The starting design was an antibody Fv set against azurin, a small bacterial copper protein.

Target sequence: MNIIILFLSAFLSFSTATNPGTNVATEITVEANDRMQFDTKEISVKAGEKITLTLKHVGKLPKQAMGHNWVLLKEGVVVKDFAMEAMKAKDNDYLPKDSKDVIVATELLGGGETDTITFEAPAKGTYTFICTFPGHYGIMQGTFVVS

Starting design: VH: QVQLVQSGAEVKKPGASVKVSCKASGYYFNAYRISWVRQAPGQGLEWMGVIRFPGDTEYAQKLQGRVTMTTDTSTSTAYMELRSLRSDDTAVYYCARTSNKTATVWGQGTTVTVSS VL: DIQMTQSPSSLSASVGDRVTITCRASEDIEDKLSWYQQKPGKAPKLLIYAASKLATGVPSRFSGSGSGTDFTLTISSLQPEDFATYYCQQNKRGYTFGQGTKLEIK

Predicted complex (target, then binder):
């Protein structure tokens, strides 16, 4: 009565689905629009995760009028002070050259554009992300929580 | 002002390796990718790969296994190393800053000659 | 890899001519296509991105069109400084160039 068991176990071992090159621990999509908004104000990840984050500019306005980036700041950065420096960096797409306050950033995007970044989650803590295009940071900011 | 300045010309024997540098200035280095493109004498442009920082790289399939692209953030410099050189690797090698997946600013080129 | 085929491989034209160069992708690349100009001994220069968008500082006589698999670069009235080699490049998957089109003065 046990003849079938050996036959079944030989074929069902495939799975698998596990491809080392396709295992990204966390994939996140953030949308930014022509109303100066990110679609989220909080992102939660685990320490040590590999993060793949895609920013999509879902608006129509050009980069020069309604540019958006996603910029993750180090813990403890005074957001207003950073944003004021960033707006002076027009020739660098509003990201200060040689800044020590940035963990990672996307490119500055215009409507219909996307950028994908891959990075390791920083140490446990609460971080701020913003858009640095002039005038955007007050509305376009949120928290990046690493637990 | 965005600038990319590449290392000087190289002459190599078959089987050796070459490492070309590309020093970037005028922008936040880690916010943009650097592409590497080569051009053999009298031939068209060939994309080799792209890098932003460690862990964010993509190579052309035909060069996979022979090419390594790296960066040094502290000096804002990208590097391209091509190993096991052959005579058909003789080319001008360009680095370019990539914005929205297009190469907007180019280095001056580095001539690499592979001859026995 | 996505393959890009340009046509013609070379052409001769006179100042003032309208010039059209085509590029065909081996599969649908949406609008993920750029055009570059290269003069002898110089690095390439971006002309068109996203199939039809003019790069900063590029004269309006350059235009791009197409989507999917078939794309066109047009120079509406050829100028002396336009004699160069032109390349298309896709950026949907990888970054493959076409083989180039050499534009010579007649």
């Amino acid at each position: 009565m046990n003849i079938i068991i050996l036959f079944l176990s030989a074929f069902l071992s495939f799975s698998t689905a596990t491809n080392p090159g396709t295992n990204v621990a966390t994939e996140i999509t953030v949308e930014a629009n022509d109303r100066m908004q990110f679609d989220t104000k909080e992102i939660s990840v685990k320490a040590g995760e590999k993060i793949t984050l895609t920013l999509k500019h879902v608006g129509k306005l050009p980069k020069q009028a309604m540019g958006h980036n996603w910029v993750l700041l180090k813990e403890g950065v005074v957001v207003k002070d950073f944003a004021m420096e960033a707006m002076k960096a027009k020739d660098n797409d509003y990201l200060p050259k040689d800044s020590k306050d940035v963990i990672v950033a996307t490119e500055l995007l215009g409507g219909g554009e996307t950028d994908t970044i891959t990075f390791e989650a920083p140490a446990k803590g609460t971080y701020t992300f913003i858009c640095t295009f002039p005038g955007h940071y007050g509305i376009m900011q949120g928290t990046f929580v690493v637990s | 002002q965005v600038q990319l300045v590449q290392s000087g010309a190289e002459v190599k024997k078959p089987g050796a390796s070459v490492k070309v540098s590309c020093k970037a200035s005028g922008y936040y280095f880690n916010a943009y990718r650097i592409s590497w493109v080569r051009q053999a004498p009298g031939q068209g442009l060939e994309w080799m790969g792209v890098i932003r920082f460690p862990g964010d790289t993509e190579y052309a399939q035909k060069l996979q296994g022979r090419v390594t692209m790296t960066t040094d953030t502290s000096t804002s410099t990208a590097y391209m190393e091509l190993r096991s050189l052959r005579s058909d690797d003789t080319a001008v090698y360009y680095c370019a800053r990539t914005s929205n997946k297009t190469a907007t600013v180019w280095g001056q080129g580095t001539t690499v000659t592979v001859s026995s | 890899d996505i393959q890009m085929t340009q046509s013609p491989s070379s052409l001769s034209a006179s100042v003032g001519d309208r010039v059209t160069i085509t590029c065909r992708a081996s599969e649908d690349i949406e609008d993920k296509l750029s055009w570059y100009q290269q003069k002898p001994g110089k690095a390439p220069k971006l002309l068109i991105y996203a199939a039809s968008k003019l790069a900063t500082g590029v004269p309006s006589r350059f235009s791009g069109s197409g989507s999917g698999t078939d794309f066109t670069l047009t120079i509406s009235s050829l100028q002396p400084e336009d004699f160069a080699t032109y390349y298309c490049q896709q950026n949907k998957r990888g970054y493959t160039f076409g083989q180039g089109t050499k534009l010579e003065i007649k």

Numbering runs sequentially along each chain. The heavy chain held the interface. In its CDR-H1, Y28 lay against target L95 and V102, Y32 hydrogen-bonded to target D93, and R33 formed a salt bridge with target D115. In CDR-H2, R52 also paired with target D115, while F53 rested on target T118. In CDR-H3, S99 and N100 hydrogen-bonded to target E107. All structures and binding effects described here were computed, and however plausible, none was measured. Each step was compared with the reference, the best design up to that point.

The first step combined heavy-chain A31N with light-chain E30N. The alanine had only grazed target L95, A105, T106 and E107, and the glutamate had no stable contact. The pair pushed predicted binding downward, and no reliable pose emerged. A polar amide may have been unwelcome beside target L95, although the two substitutions were not separated.

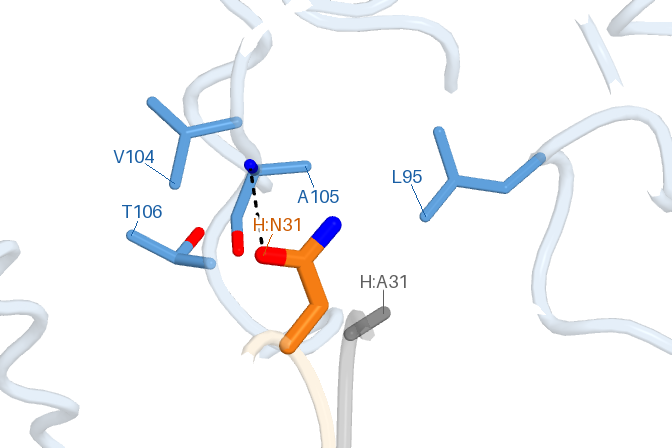
Heavy-chain A31N near target L95, A105 and T106, with the old side chain gray, the new one orange and target residues blue. Throughout, dashed lines are the polar contacts of just the one model drawn; the text goes by what most predictions agree on, which may be fewer bonds.

Heavy-chain Y28E/Y32K replaced the tyrosine lying on target L95 and V102 and the one touching target D93 and E107. The result was weaker predicted binding, with the antibody's placement uncertain. Exchanging two rings for charged groups probably sacrificed useful packing.

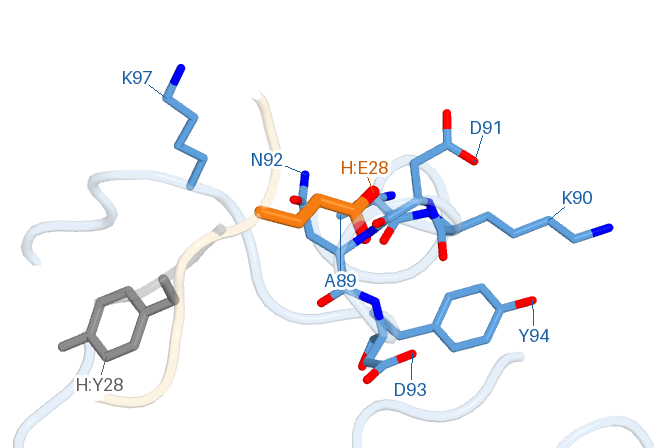
Heavy-chain Y28E, laid onto the reference pose, near target N92, D93 and K97.

Heavy-chain A31V enlarged the alanine that skimmed target L95 and E107. Modelled binding was enhanced, and this became the reference. The valine packed against both residues, and heavy-chain R33 gained a salt bridge to target E107. Two extra methyl groups apparently filled a small gap.

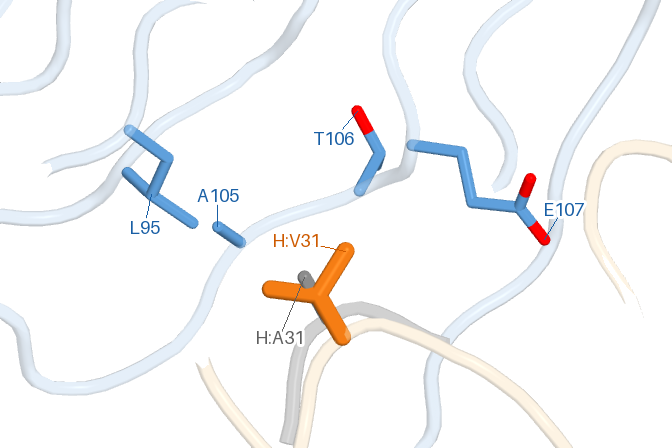
Heavy-chain A31V beside target L95 and E107.

Heavy-chain Y28K removed a tyrosine that touched target L95 and V102 and hydrogen-bonded to the backbone of the latter. The variant was predicted to be a far worse binder and had no dependable pose. A charge was probably ill suited to this nonpolar patch, particularly with target K97 nearby.

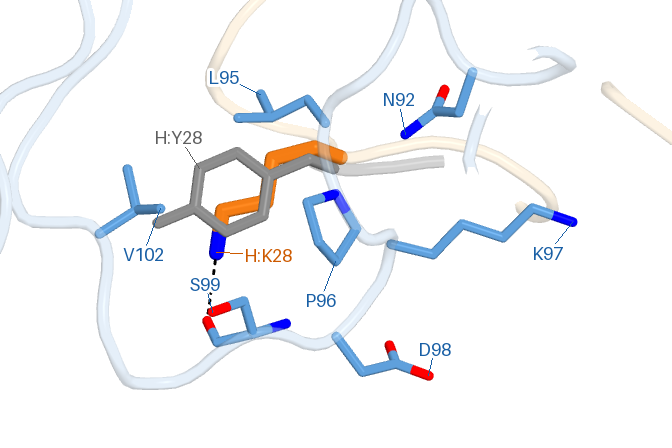
Heavy-chain Y28K near target L95, K97 and V102.

Heavy-chain Y28L/T98V changed the same tyrosine, along with a CDR-H3 threonine that brushed target E107. The change greatly helped predicted binding, and both substitutions were carried forward. The leucine settled against target S99 and V102, while the new valine remained marginal. The backbone of heavy-chain G26 gained a hydrogen bond to target N92, and heavy-chain R33 lost its bridge to target E107. A smaller hydrophobe may have let CDR-H1 sit closer, but neither substitution could be credited alone.

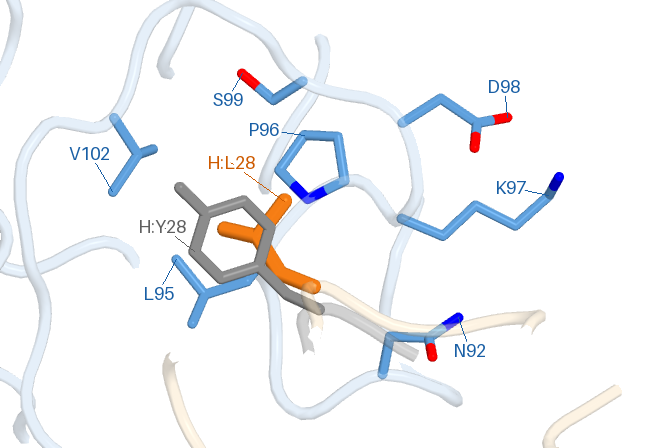
Heavy-chain Y28L among target N92, S99 and V102.

Heavy-chain L28M exchanged the leucine on target S99 and V102 for an unbranched side chain. Swapping it in left predicted binding about the same, and the reference stood. Methionine touched target V102, though the bond from heavy-chain G26 to target N92 disappeared. Its flexible, nonpolar side chain seemed an adequate substitute.

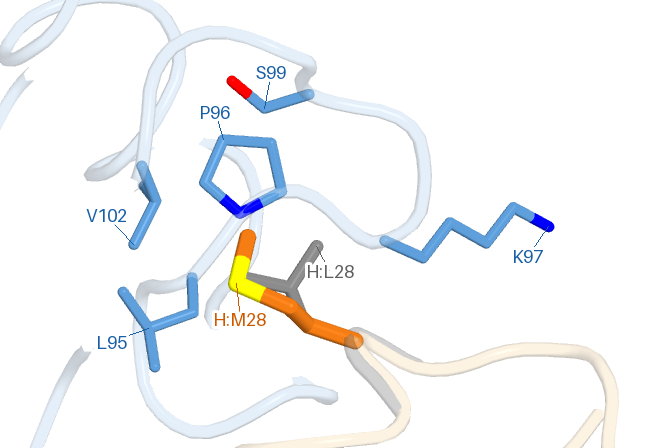
Heavy-chain L28M near target S99 and V102.

Heavy-chain N100L altered a CDR-H3 residue that held target E107 through its backbone. It moved predicted binding upward and joined the reference. The backbone bond survived, the leucine packed against target E107 and L109, and heavy-chain S99 regained its hydrogen bond to target E107. Because the existing bond needed no particular side chain, leucine could presumably add hydrophobic contact at little cost.

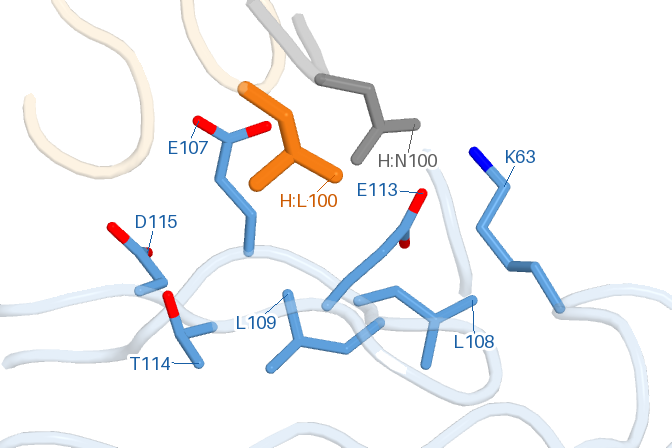
Heavy-chain N100L beside target E107 and L109.

Heavy-chain P54A/T57P changed two CDR-H2 residues with no lasting target contact. On balance, predicted binding held steady, and the pair was not kept. The alanine grazed target T118 and F119, and the new proline stayed clear. Heavy-chain D56 gained a salt bridge to target K50, while heavy-chain L100 lost target L109, changes that may have cancelled.

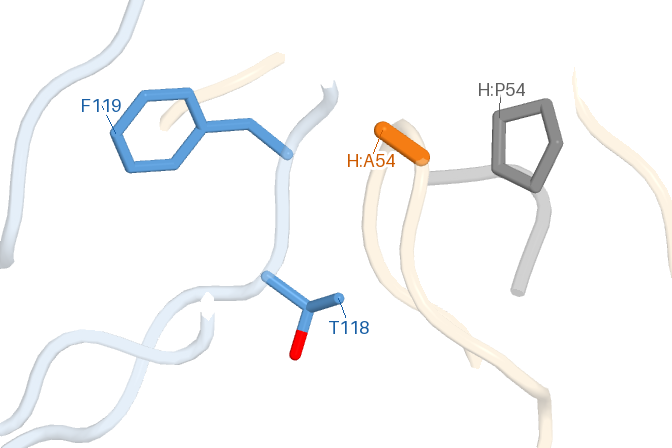
Heavy-chain P54A near target T118 and F119, with the old binder laid onto the new pose.

Heavy-chain L28I/F53R replaced a leucine now resting on target K97 and V102 and a phenylalanine now on target V104. Computed binding was diminished. The isoleucine shifted to target L95, P96 and K97, the arginine hydrogen-bonded to the backbone of target T118, and heavy-chain G26 lost target N92. The new polar bond probably did not repay the disturbed contacts.

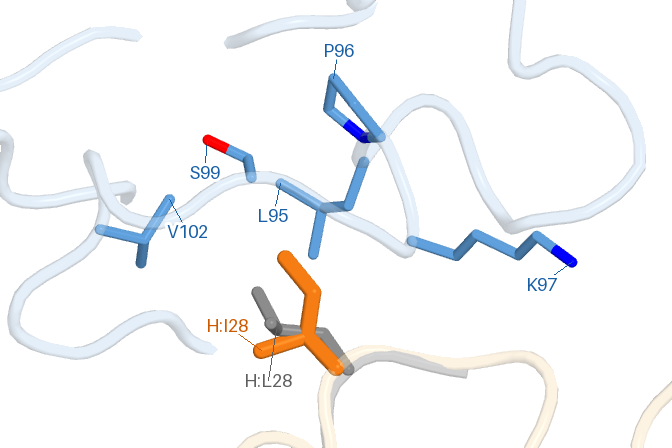
Heavy-chain L28I near target L95, P96 and K97.

Heavy-chain P54I/L100N changed the noncontacting proline and the leucine on target E107 and L109. The prediction was a worse binder. The isoleucine found no steady partner, and the asparagine retained only the backbone bond. Lost packing was the likely cause, consistent with the earlier gain from N100L.

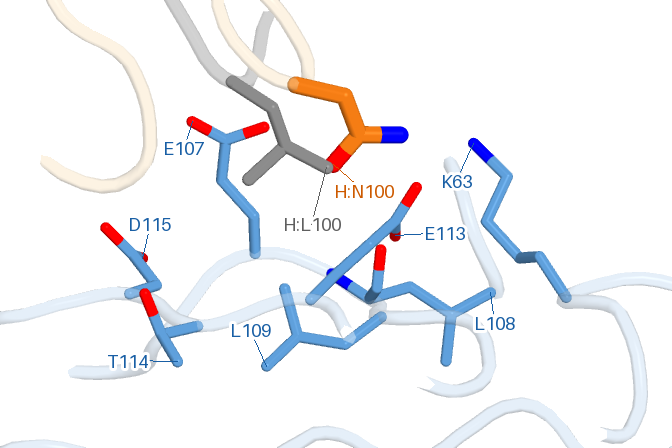
Heavy-chain L100N near target E107 and L109.

Heavy-chain L28I was then tried alone, replacing the leucine against target K97 and V102. The change hurt predicted binding. Isoleucine still reached target S99 and V102, so the contacts did not explain the loss. Branching next to the backbone, which leucine and methionine both lack, may have constrained the loop.

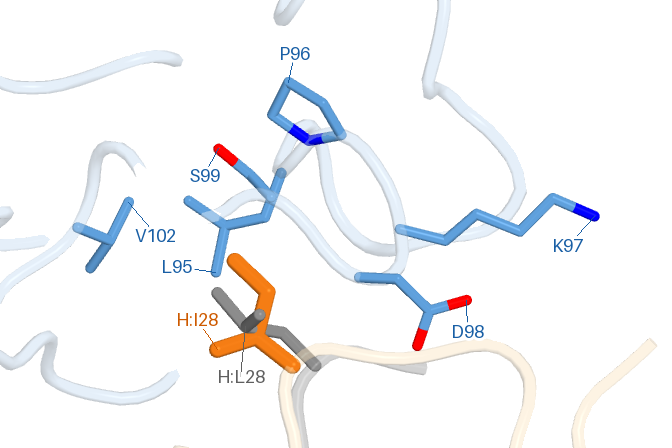
Heavy-chain L28I beside target S99 and V102.

Heavy-chain Y32K/L100N replaced the tyrosine on target D93 and E107 and the leucine on target E107 and L109. These substitutions left a much weaker predicted binder. The lysine formed salt bridges with both acidic residues, and heavy-chain R52 gained a bond to the backbone of target A105. However, the packing at position 100 vanished, heavy-chain V31 lost target E107, and heavy-chain G26 lost target N92. Surface salt bridges compete with water and probably could not offset these losses.

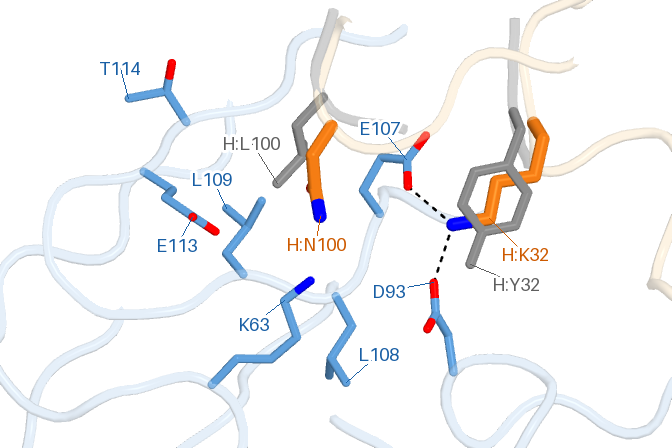
Heavy-chain Y32K/L100N near target D93, E107 and L109.

Heavy-chain G26Y/V31F enlarged the glycine bonded to target N92 and the valine against target L95 and E107. The pair drove predicted binding sharply downward, leaving no trustworthy pose. Phenylalanine may have overfilled the space that suited valine, or the loop may have needed glycine's flexibility.

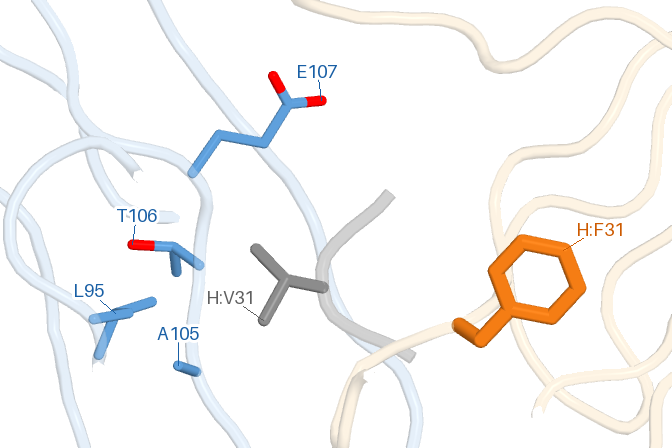
Heavy-chain V31F, laid onto the reference pose, near target L95 and E107.

Heavy-chain Y32W/R52F replaced the tyrosine bonded to target D93 and an arginine then bridging target E107 and D115. Modelled binding deteriorated severely, and the complex could not be placed with confidence. Removing a hydroxyl and a positive charge probably deprived these acidic residues of partners.

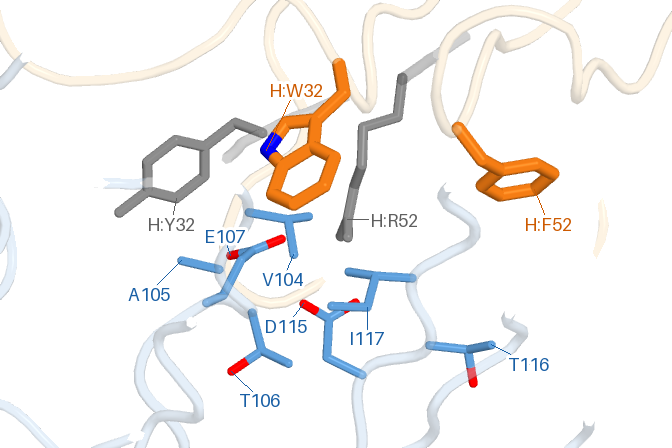
Heavy-chain Y32W/R52F, laid onto the reference pose, near target E107 and D115.

Heavy-chain G55D was examined with light-chain K92Y, at CDR-H2 and CDR-L3 positions that had no persistent target contact. Predicted binding was enhanced, and both entered the reference. The aspartate just reached target K50, while the tyrosine made no stable contact. Charge attraction may have contributed, but so little contact left the gain largely unexplained.

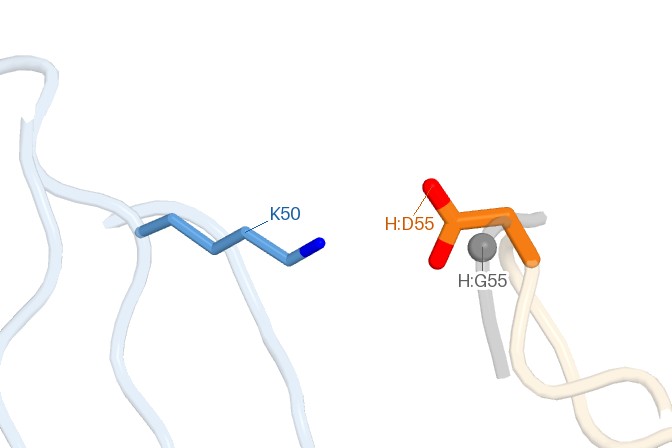
Heavy-chain G55D near target K50.

Heavy-chain L100F and light-chain K53D replaced the leucine on target E107 and L109 and a CDR-L2 lysine that grazed target E113. The variant was expected to be a far worse binder. Phenylalanine kept the leucine's contacts, whereas the aspartate made no steady ones. Charge reversal near target E113 or a poorly fitting ring could have been responsible.

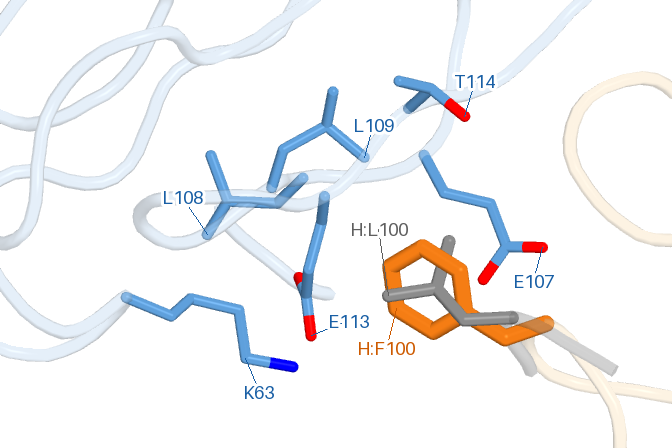
Heavy-chain L100F beside target E107, L109 and E113.

The best design carried heavy-chain Y28L/A31V/G55D/T98V/N100L and light-chain K92Y. It was predicted to bind far better than the starting design, with a confidently modelled interface.

Final design: VH: QVQLVQSGAEVKKPGASVKVSCKASGYLFNVYRISWVRQAPGQGLEWMGVIRFPDDTEYAQKLQGRVTMTTDTSTSTAYMELRSLRSDDTAVYYCARVSLKTATVWGQGTTVTVSS VL: DIQMTQSPSSLSASVGDRVTITCRASEDIEDKLSWYQQKPGKAPKLLIYAASKLATGVPSRFSGSGSGTDFTLTISSLQPEDFATYYCQQNYRGYTFGQGTKLEIK

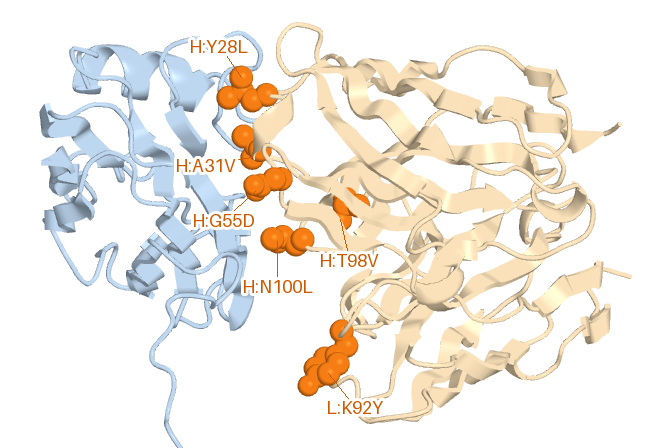
The final complex, with the target pale blue, the binder pale orange and side chains that differ from the start as orange spheres.

For this face of azurin, the predictions favored moderately sized hydrophobes around a set of polar anchors, all on the heavy chain. Position 28 suited leucine or methionine against target V102, position 31 suited valine against target L95 and E107, and position 100 suited leucine against target E107 and L109. The anchors retained were the heavy-chain G26 backbone to target N92, heavy-chain Y32 to target D93, heavy-chain R33 and R52 to target D115, and heavy-chain S99 and the L100 backbone to target E107.

The predictions disfavored lysine or isoleucine at heavy-chain 28 and asparagine at heavy-chain 100. With less certainty, since these came only in pairs, they also argued against glutamate at heavy-chain 28, polar or bulky residues at 31, phenylalanine at 100, replacement of G26, Y32 or R52, and an acidic residue at light-chain 53.